Designing a minibinder against replication termination factor 2

The surface this binder covers on replication termination factor 2, from Polyphaga, is a mostly helical patch where aliphatic side chains sit among lysines, a glutamate and polar residues, with loops alongside.

The target sequence, which may be one domain of the protein: MGCDGGTIPRRNELVKVKQKPETKDHTSHLIFQWRYCNLSQQLLQRPIVTCGLGKLYNKSAIIEAMINKESLPNHIKTLKDVLDLNLTRNPEFREDAIMRIEISPYICPVTGLEMSGKFRFVALWSCGCVFAERALKNVEMKACPKCQKCFDKSDILELNPDFSAEETMKERMEVRKRRKKSAKRVIKKK

The starting binder, 63 residues long: SLSSRIRRLERYIAMLERENAAGPDDDLEDMIEDLKRFLPLLYRRRAMMRMMQGLNGHHHHHN

Co-folded model of the target and the binder:
């Protein structure tokens, strides 16, 4: 058994799938949250962005909504309200229609865990890199494990969080908007 | 189509640039910059699609 066959993706079947069967409705919700754009309901395709509430979008869908004056979530007014994600491709992912849903196209580059909703994932607002939450367990880590840009704890954004986190996420989103505006005024004067 | 999406985005950027010229605004300038960084991604995607269509057409058309 094991995860041994070069091109055969069997490494995860013992750990992820066998922990607990989920209800059909809950599984469909997770697939939607992690595989589909929250705005257009199309499959996620890079460039992918997140908002301050941790929802995932195709950047093209956000831009097209702006161009066509279509409804956007209240907290997204400009492209400054979203973060371009630097995702790590899953080498076991194939574009095959048959296997597309069962294997996540993205993984944590540190742990190899799939970005599927079974594990908490976070983005660093400072650089856009995405990891399983456990990859950043050391609170004193000050540099992104993928791109080496400095960050602090306030830069950590949970993706697709539980609804109970919404108020905290909104507060942190407002703090980030103010910090970004202040930094921009100091640096940018055309 | 991808070409029409590109044209709509180009026109939108031009509109924002005219608005910024009439009344400079930092938030508007940021928006323009972000869109201009996105636009090359669409150009590359279009070029790749055209190259693959040309290869398929060459490979499959002999009559």
């Amino acid at each position: 058994m094991g995860c041994d066959g070069g091109t055969i993706p069997r490494r995860n079947e013992l750990v992820k799938v066998k922990q607990k069967p989920e209800t059909k409705d809950h599984t469909s919700h997770l697939i939607f949250q992690w595989r589909y754009c929250n705005l257009s309901q199309q499959l996620l395709q890079r460039p992918i962005v997140t908002c301050g509430l941790g929802k995932l979008y195709n950047k093209s869908a956000i831009i097209e909504a702006m161009i066509n004056k279509e409804s956007l979530p209240n907290h997204i007014k400009t492209l400054k309200d979203v973060l371009d994600l630097n995702l790590t491709r899953n080498p076991e992912f194939r574009e095959d229609a048959i296997m597309r849903i069962e294997i996540s196209p993205y993984i944590c580059p540190v742990t190899g865990l799939e970005m599927s909703g079974k594990f908490r994932f976070v983005a660093l607002w400072s650089c856009g890199c995405v990891f399983a939450e456990r990859a950043l367990k050391n609170v004193e880590m000050k540099a992104c494990p993928k791109c080496q840009k400095c960050f602090d704890k306030s830069d950590i954004l949970e993706l697709n969080p539980d609804f109970s986190a919404e108020e905290t996420m909104k507060e942190r989103m407002e703090v980030r908007k103010r910090r970004k505006k202040s930094a921009k005024r100091v640096i940018k004067k055309k | 189509s991808l070409s029409s999406r590109i044209r709509r985005l180009e026109r939108y950027i031009a509109m924002l640039e005219r608005e910024n010229a009439a009344g400079p605004d930092d938030d508007l300038e940021d928006m323009i910059e972000d869109l201009k960084r996105f636009l090359p991604l669409l150009y590359r995607r279009r070029a790749m699609m055209r190259m693959m269509q040309g290869l398929n057409g060459h490979h499959h058309h002999h009559n």

All structures and effects described here are computed predictions, with no experiment behind them. Each candidate is built on the best design so far, called the reference, and compared with it.

1. Tyr12Phe+Phe38Ala. In the starting binder, Tyr12 on the first helix rests against target Ile67, while Phe38 on the second covers target Pro47, Lys59, Ser60 and Ile63. Predicted binding is much weaker, and the pair is dropped. No reliable pose emerges. Losing the broad contact of the Phe38 ring is a plausible cause, but the two replacements cannot be separated.

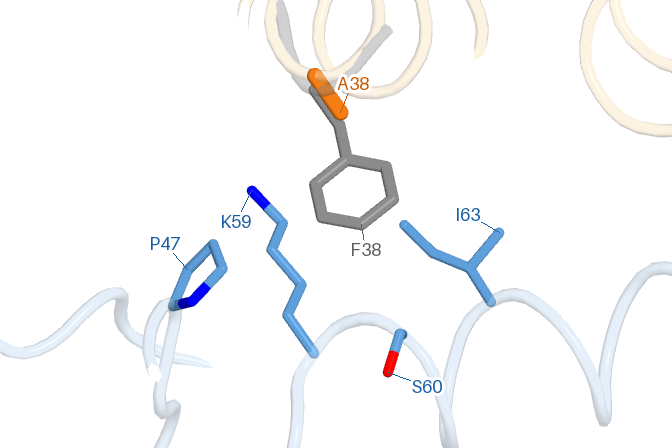
Phe38Ala laid onto the reference pose, with the old side chain gray, the new one orange, and target Pro47, Lys59, Ser60 and Ile63 blue. Throughout, dashed lines are the polar contacts of just the one model drawn; the text goes by what most predictions agree on, which may be fewer bonds.

2. Arg8Leu. Binder Arg8, on the first helix, only grazes target Glu64, Ile67 and Asn68. The replacement is expected to reduce affinity, so arginine stays. The binder can no longer be placed with confidence. Even with so little contact, a positive charge near Glu64 may be useful.

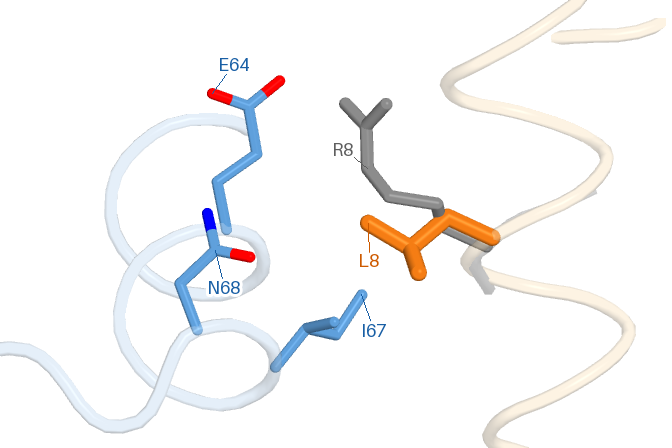
Arg8Leu beside target Glu64, Ile67 and Asn68.

3. Asp26Gln+Asp34Tyr. On the binder's second helix, Asp26 brushes target Lys188 and Asp34 lies against target Leu79. The modelled interaction gets much weaker, and neither replacement is kept. The pose is uncertain. Removing two negative charges near target lysines could be responsible, as could the bulk of tyrosine.

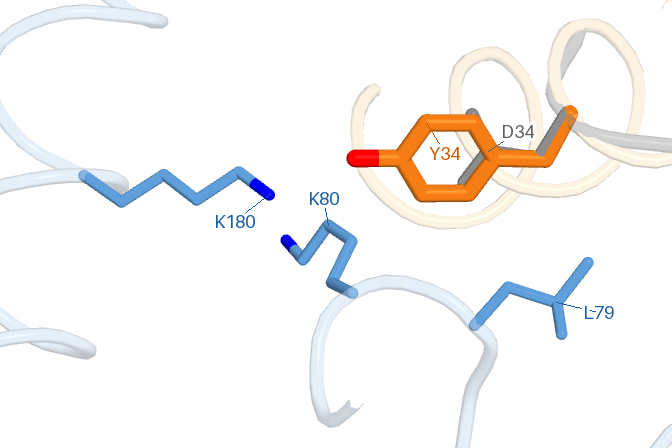
Asp34Tyr laid onto the reference pose, with target Leu79, Lys80 and Lys180.

4. Arg5Phe. Binder Arg5, on the first helix, leans on target Glu64 and forms a salt bridge with it. Predicted binding is stronger, and this becomes the reference. Phenylalanine gives up the salt bridge but touches target Ser60 and Ile63 as well as Glu64. Burying more nonpolar surface probably outweighs the lost charge pair.

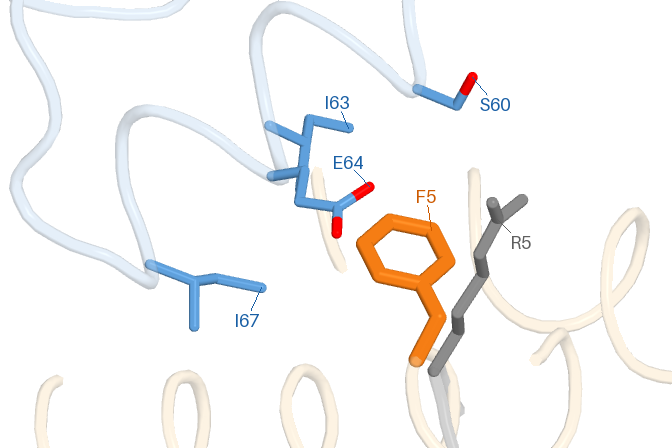
Arg5Phe with target Ser60, Ile63, Glu64 and Ile67.

5. Leu35Ile. From the second helix, binder Leu35 reaches both Ile63 and Leu79 of the target. The modelled interaction gets weaker, so leucine is retained. Isoleucine holds only Leu79. Elsewhere, binder Phe5 loses target Ile63, binder Phe38 loses target Lys59, and binder Asp30 loses its salt bridge to target Lys184. Branching closer to the backbone seems to disturb the surrounding fit.

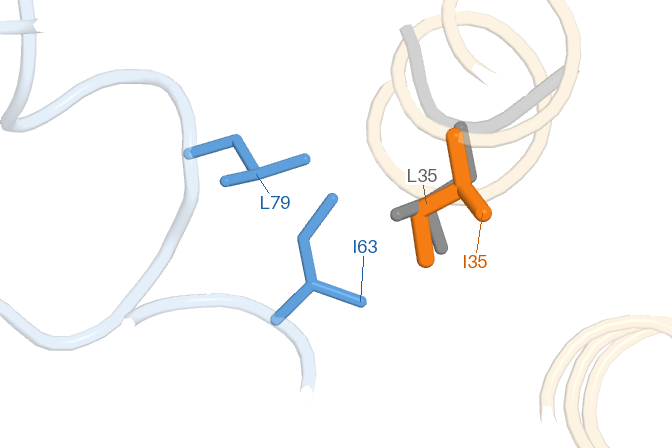
Leu35Ile with target Ile63 and Leu79.

6. Phe5Ala. The binder's Phe5 ring lies across target Ser60, Ile63 and Glu64. This replacement is expected to reduce affinity greatly and is discarded. Alanine makes no lasting contact with the target, which suggests that the earlier gain comes from adding the ring rather than simply removing arginine.

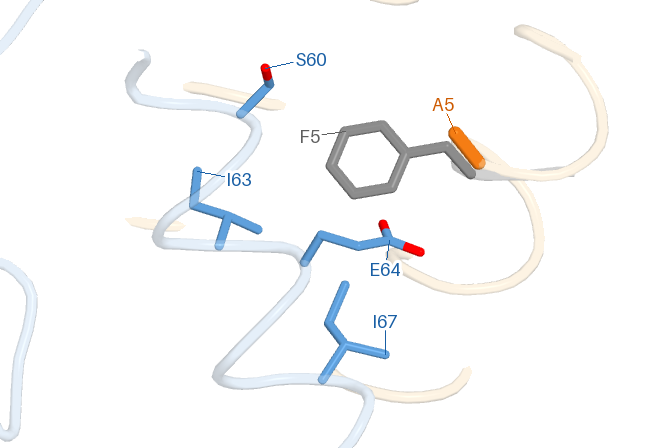
Phe5Ala with target Ser60, Ile63, Glu64 and Ile67.

7. Phe5Trp+Asp27Asn. Binder Phe5 contacts target Ser60, Ile63 and Glu64, and binder Asp27, on the second helix, forms salt bridges with target Lys80 and Lys184. Predicted binding is far weaker, and the reference stands. Tryptophan keeps Ile63 and Glu64, hydrogen bonding to the latter, but loses Ser60. Asparagine hardly reaches the lysines. The larger ring, the missing charge or both may account for the loss.

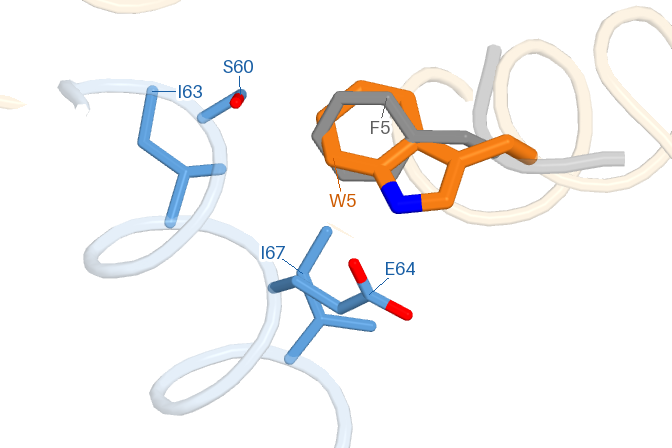
Phe5Trp with target Ser60, Ile63, Glu64 and Ile67.

8. Leu35Lys. Binder Leu35 sits against target Ile63 and Leu79. The modelled interaction weakens sharply, and the candidate is set aside. The binder adopts a different pose, in which the lysine hydrogen bonds to the backbone of target Glu102 and pairs with target Glu114. The original hydrophobic site probably cannot accommodate a buried charge.

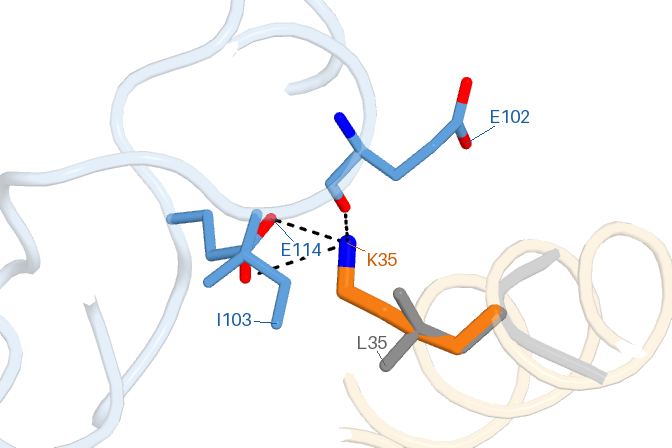
Leu35Lys with target Glu102, Ile103 and Glu114, the old binder laid onto the new pose.

9. Phe5His. Binder Phe5 again starts against target Ser60, Ile63 and Glu64. Predicted binding is much weaker, so phenylalanine remains. Histidine touches only Glu64, with a hydrogen bond, and binder Arg45 loses its hydrogen bond to the backbone of target Arg46. A polar ring appears to be a poor substitute for nonpolar contact with Ile63.

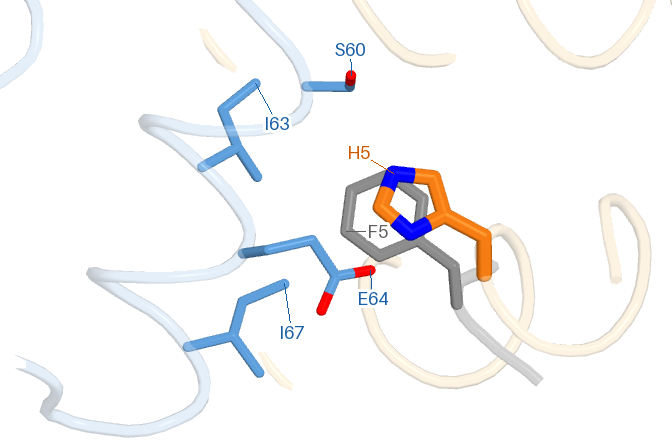
Phe5His with target Ser60, Ile63, Glu64 and Ile67.

10. Asp26Glu. In the current reference, binder Asp26 contacts target Lys184 and Lys188, forming a salt bridge with Lys188. Predicted binding is essentially unchanged, and aspartate stays. Glutamate touches Lys188 without the salt bridge, so that particular pair probably contributes little.

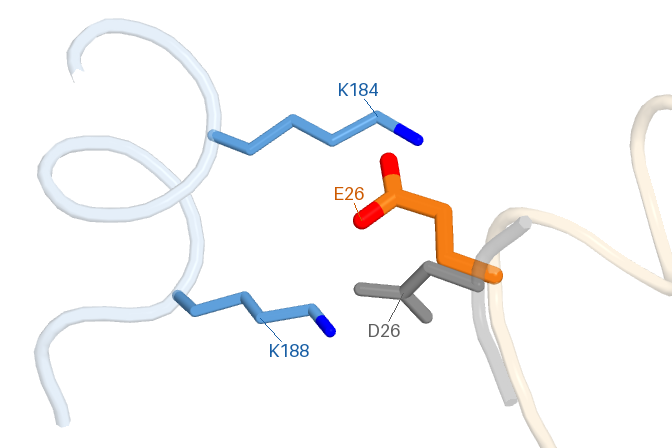
Asp26Glu with target Lys184 and Lys188.

11. Leu55Ile. Binder Leu55, far along the second helix, has no persistent target contact. The modelled interaction holds about level, and the replacement is not adopted. Isoleucine also stays clear of the target. Binder Asp27 and Leu41 gain close contact with target Lys80 and Pro47, respectively, while binder Met31 loses target Met66. Nothing at position 55 directly explains these shifts.

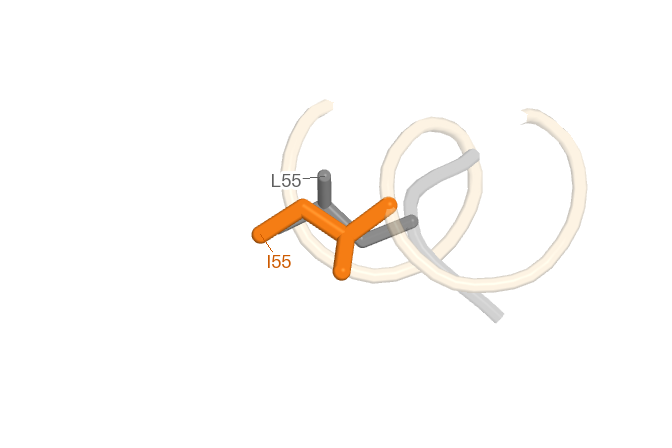
Leu55Ile, with no target residue near enough to draw.

12. Phe5His+Leu9Ile. Binder Phe5 covers target Ser60, Ile63 and Glu64, and binder Leu9, a turn further along, meets target Ile67. The pair is expected to reduce affinity and is dropped. Histidine touches and hydrogen bonds to Ser60 and Glu64, while isoleucine contacts Ile63 instead of Ile67. Target Lys80 trades its salt bridge with binder Asp27 for one with binder Asp34. The loss is milder than with Phe5His alone, perhaps because isoleucine covers the Ile63 surface that histidine leaves open.

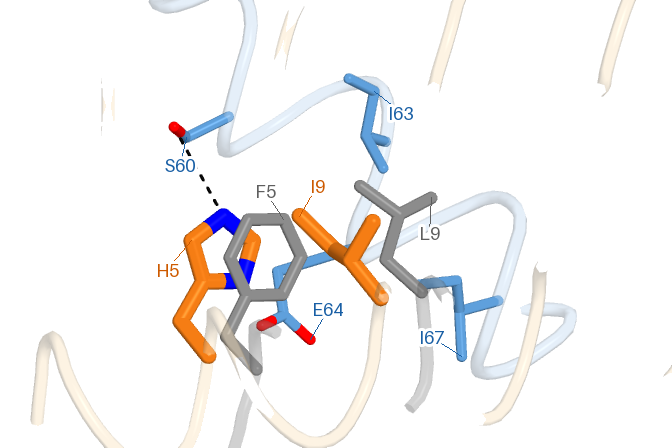
Phe5His+Leu9Ile with target Ser60, Ile63, Glu64 and Ile67.

13. Arg8Glu+Leu9Lys. In this reference, binder Arg8 has a salt bridge to target Glu64 and a hydrogen bond to target Asn68, and binder Leu9 rests on target Ile67. Predicted binding is far weaker, leaving the reference in place. No dependable pose is found. Repulsion from Glu64 and a charge against Ile67 are both likely liabilities, though neither is isolated here.

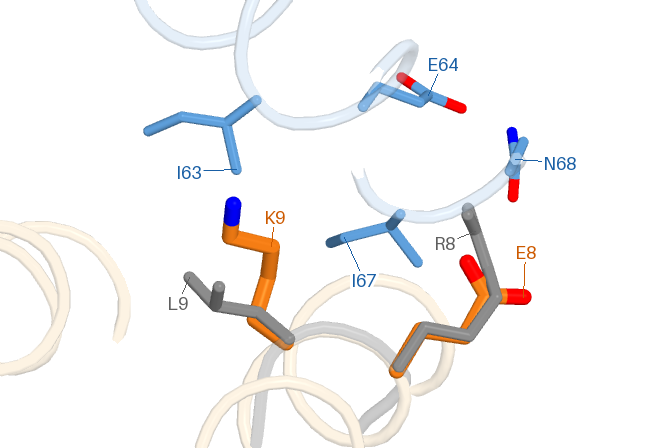
Arg8Glu+Leu9Lys laid onto the reference pose, with target Ile63, Glu64, Ile67 and Asn68.

14. Tyr12Trp+Met31Gln. Binder Tyr12 touches target Ile67, and binder Met31, on the second helix, touches target Met66 and Thr78. The modelled interaction gets stronger, and both replacements enter the reference. Tryptophan spans Met66 and Ile67, while glutamine lies against target Leu79 and hydrogen bonds to its backbone. Binder Asp27 settles against target Lys80, and binder Asp34 gains a salt bridge to target Lys59, though it also nears the like charge of target Asp84. Binder Asp30 loses its bridge to target Lys184. From this candidate alone, either the wider ring or the new hydrogen bond could explain the gain.

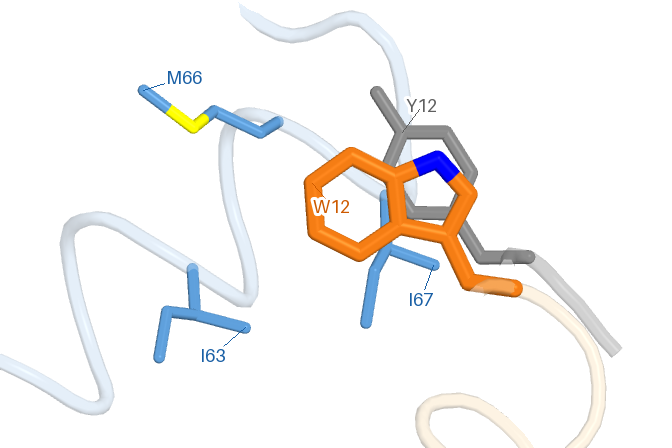
Tyr12Trp with target Ile63, Met66 and Ile67.

15. Trp12Tyr. Binder Trp12 lies over target Met66 and Ile67. Restoring tyrosine is expected to enhance affinity, and this becomes the reference. Tyrosine keeps both contacts, so the larger ring seems unnecessary. Binder Gln31 adds target Thr78, and binder Asp30 touches target Lys80 and regains its bridge to target Lys184. Binder Asp27 loses its contact and salt bridge with Lys80, and binder Asp34 its bridge to target Lys59. This design differs from candidate 4 only by Met31Gln, which identifies glutamine as the helpful half of the previous pair, probably through its backbone hydrogen bond.

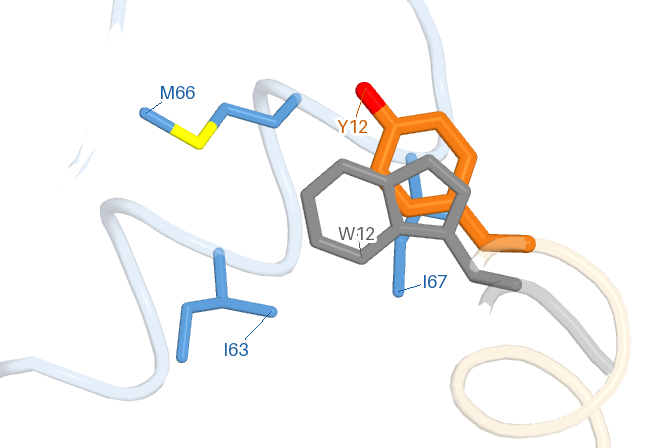
Trp12Tyr with target Ile63, Met66 and Ile67.

The best design overall is candidate 15, which carries Arg5Phe+Met31Gln. Its predicted binding is much stronger than that of the starting binder, and its interface is modelled with confidence.

Final sequence: SLSSFIRRLERYIAMLERENAAGPDDDLEDQIEDLKRFLPLLYRRRAMMRMMQGLNGHHHHHN

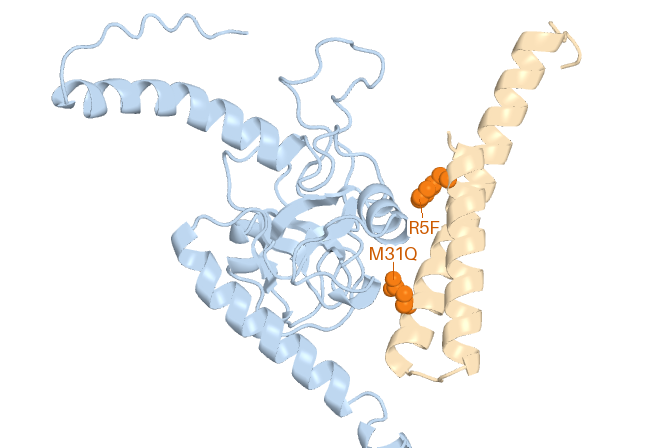
The final complex, with the target pale blue, the binder pale orange, and the Arg5Phe and Met31Gln side chains as orange spheres.

For this target, the predictions favor a closely fitted hydrophobic center with complementary charges around it. On the binder's first helix, that means phenylalanine at position 5 over target Ser60, Ile63 and Glu64, leucine at 9 against Ile63 and Ile67, and tyrosine at 12 over Met66 and Ile67. On the second, it means leucine at 35 against target Ile63 and Leu79, and glutamine at 31 to hydrogen bond with the Leu79 backbone. Binder Phe38 also makes broad contact, although it is never varied alone.

Around that center, the favored design pairs binder Arg8, Asp30 and Asp34 with target Glu64, Lys184 and Lys80, respectively. Binder Leu41 and Arg45, both unvaried, hold the target loop at Pro47 and Arg46. Conservative replacements at binder positions 26 and 55 make little predicted difference. The predictions argue against a small or polar residue at 5, leucine at 8, tryptophan at 12, and beta branching or a charge at 35. Less certainly, since the evidence comes from paired replacements, they also discourage a charge at 9 and the removal of acidic side chains facing the target's lysines.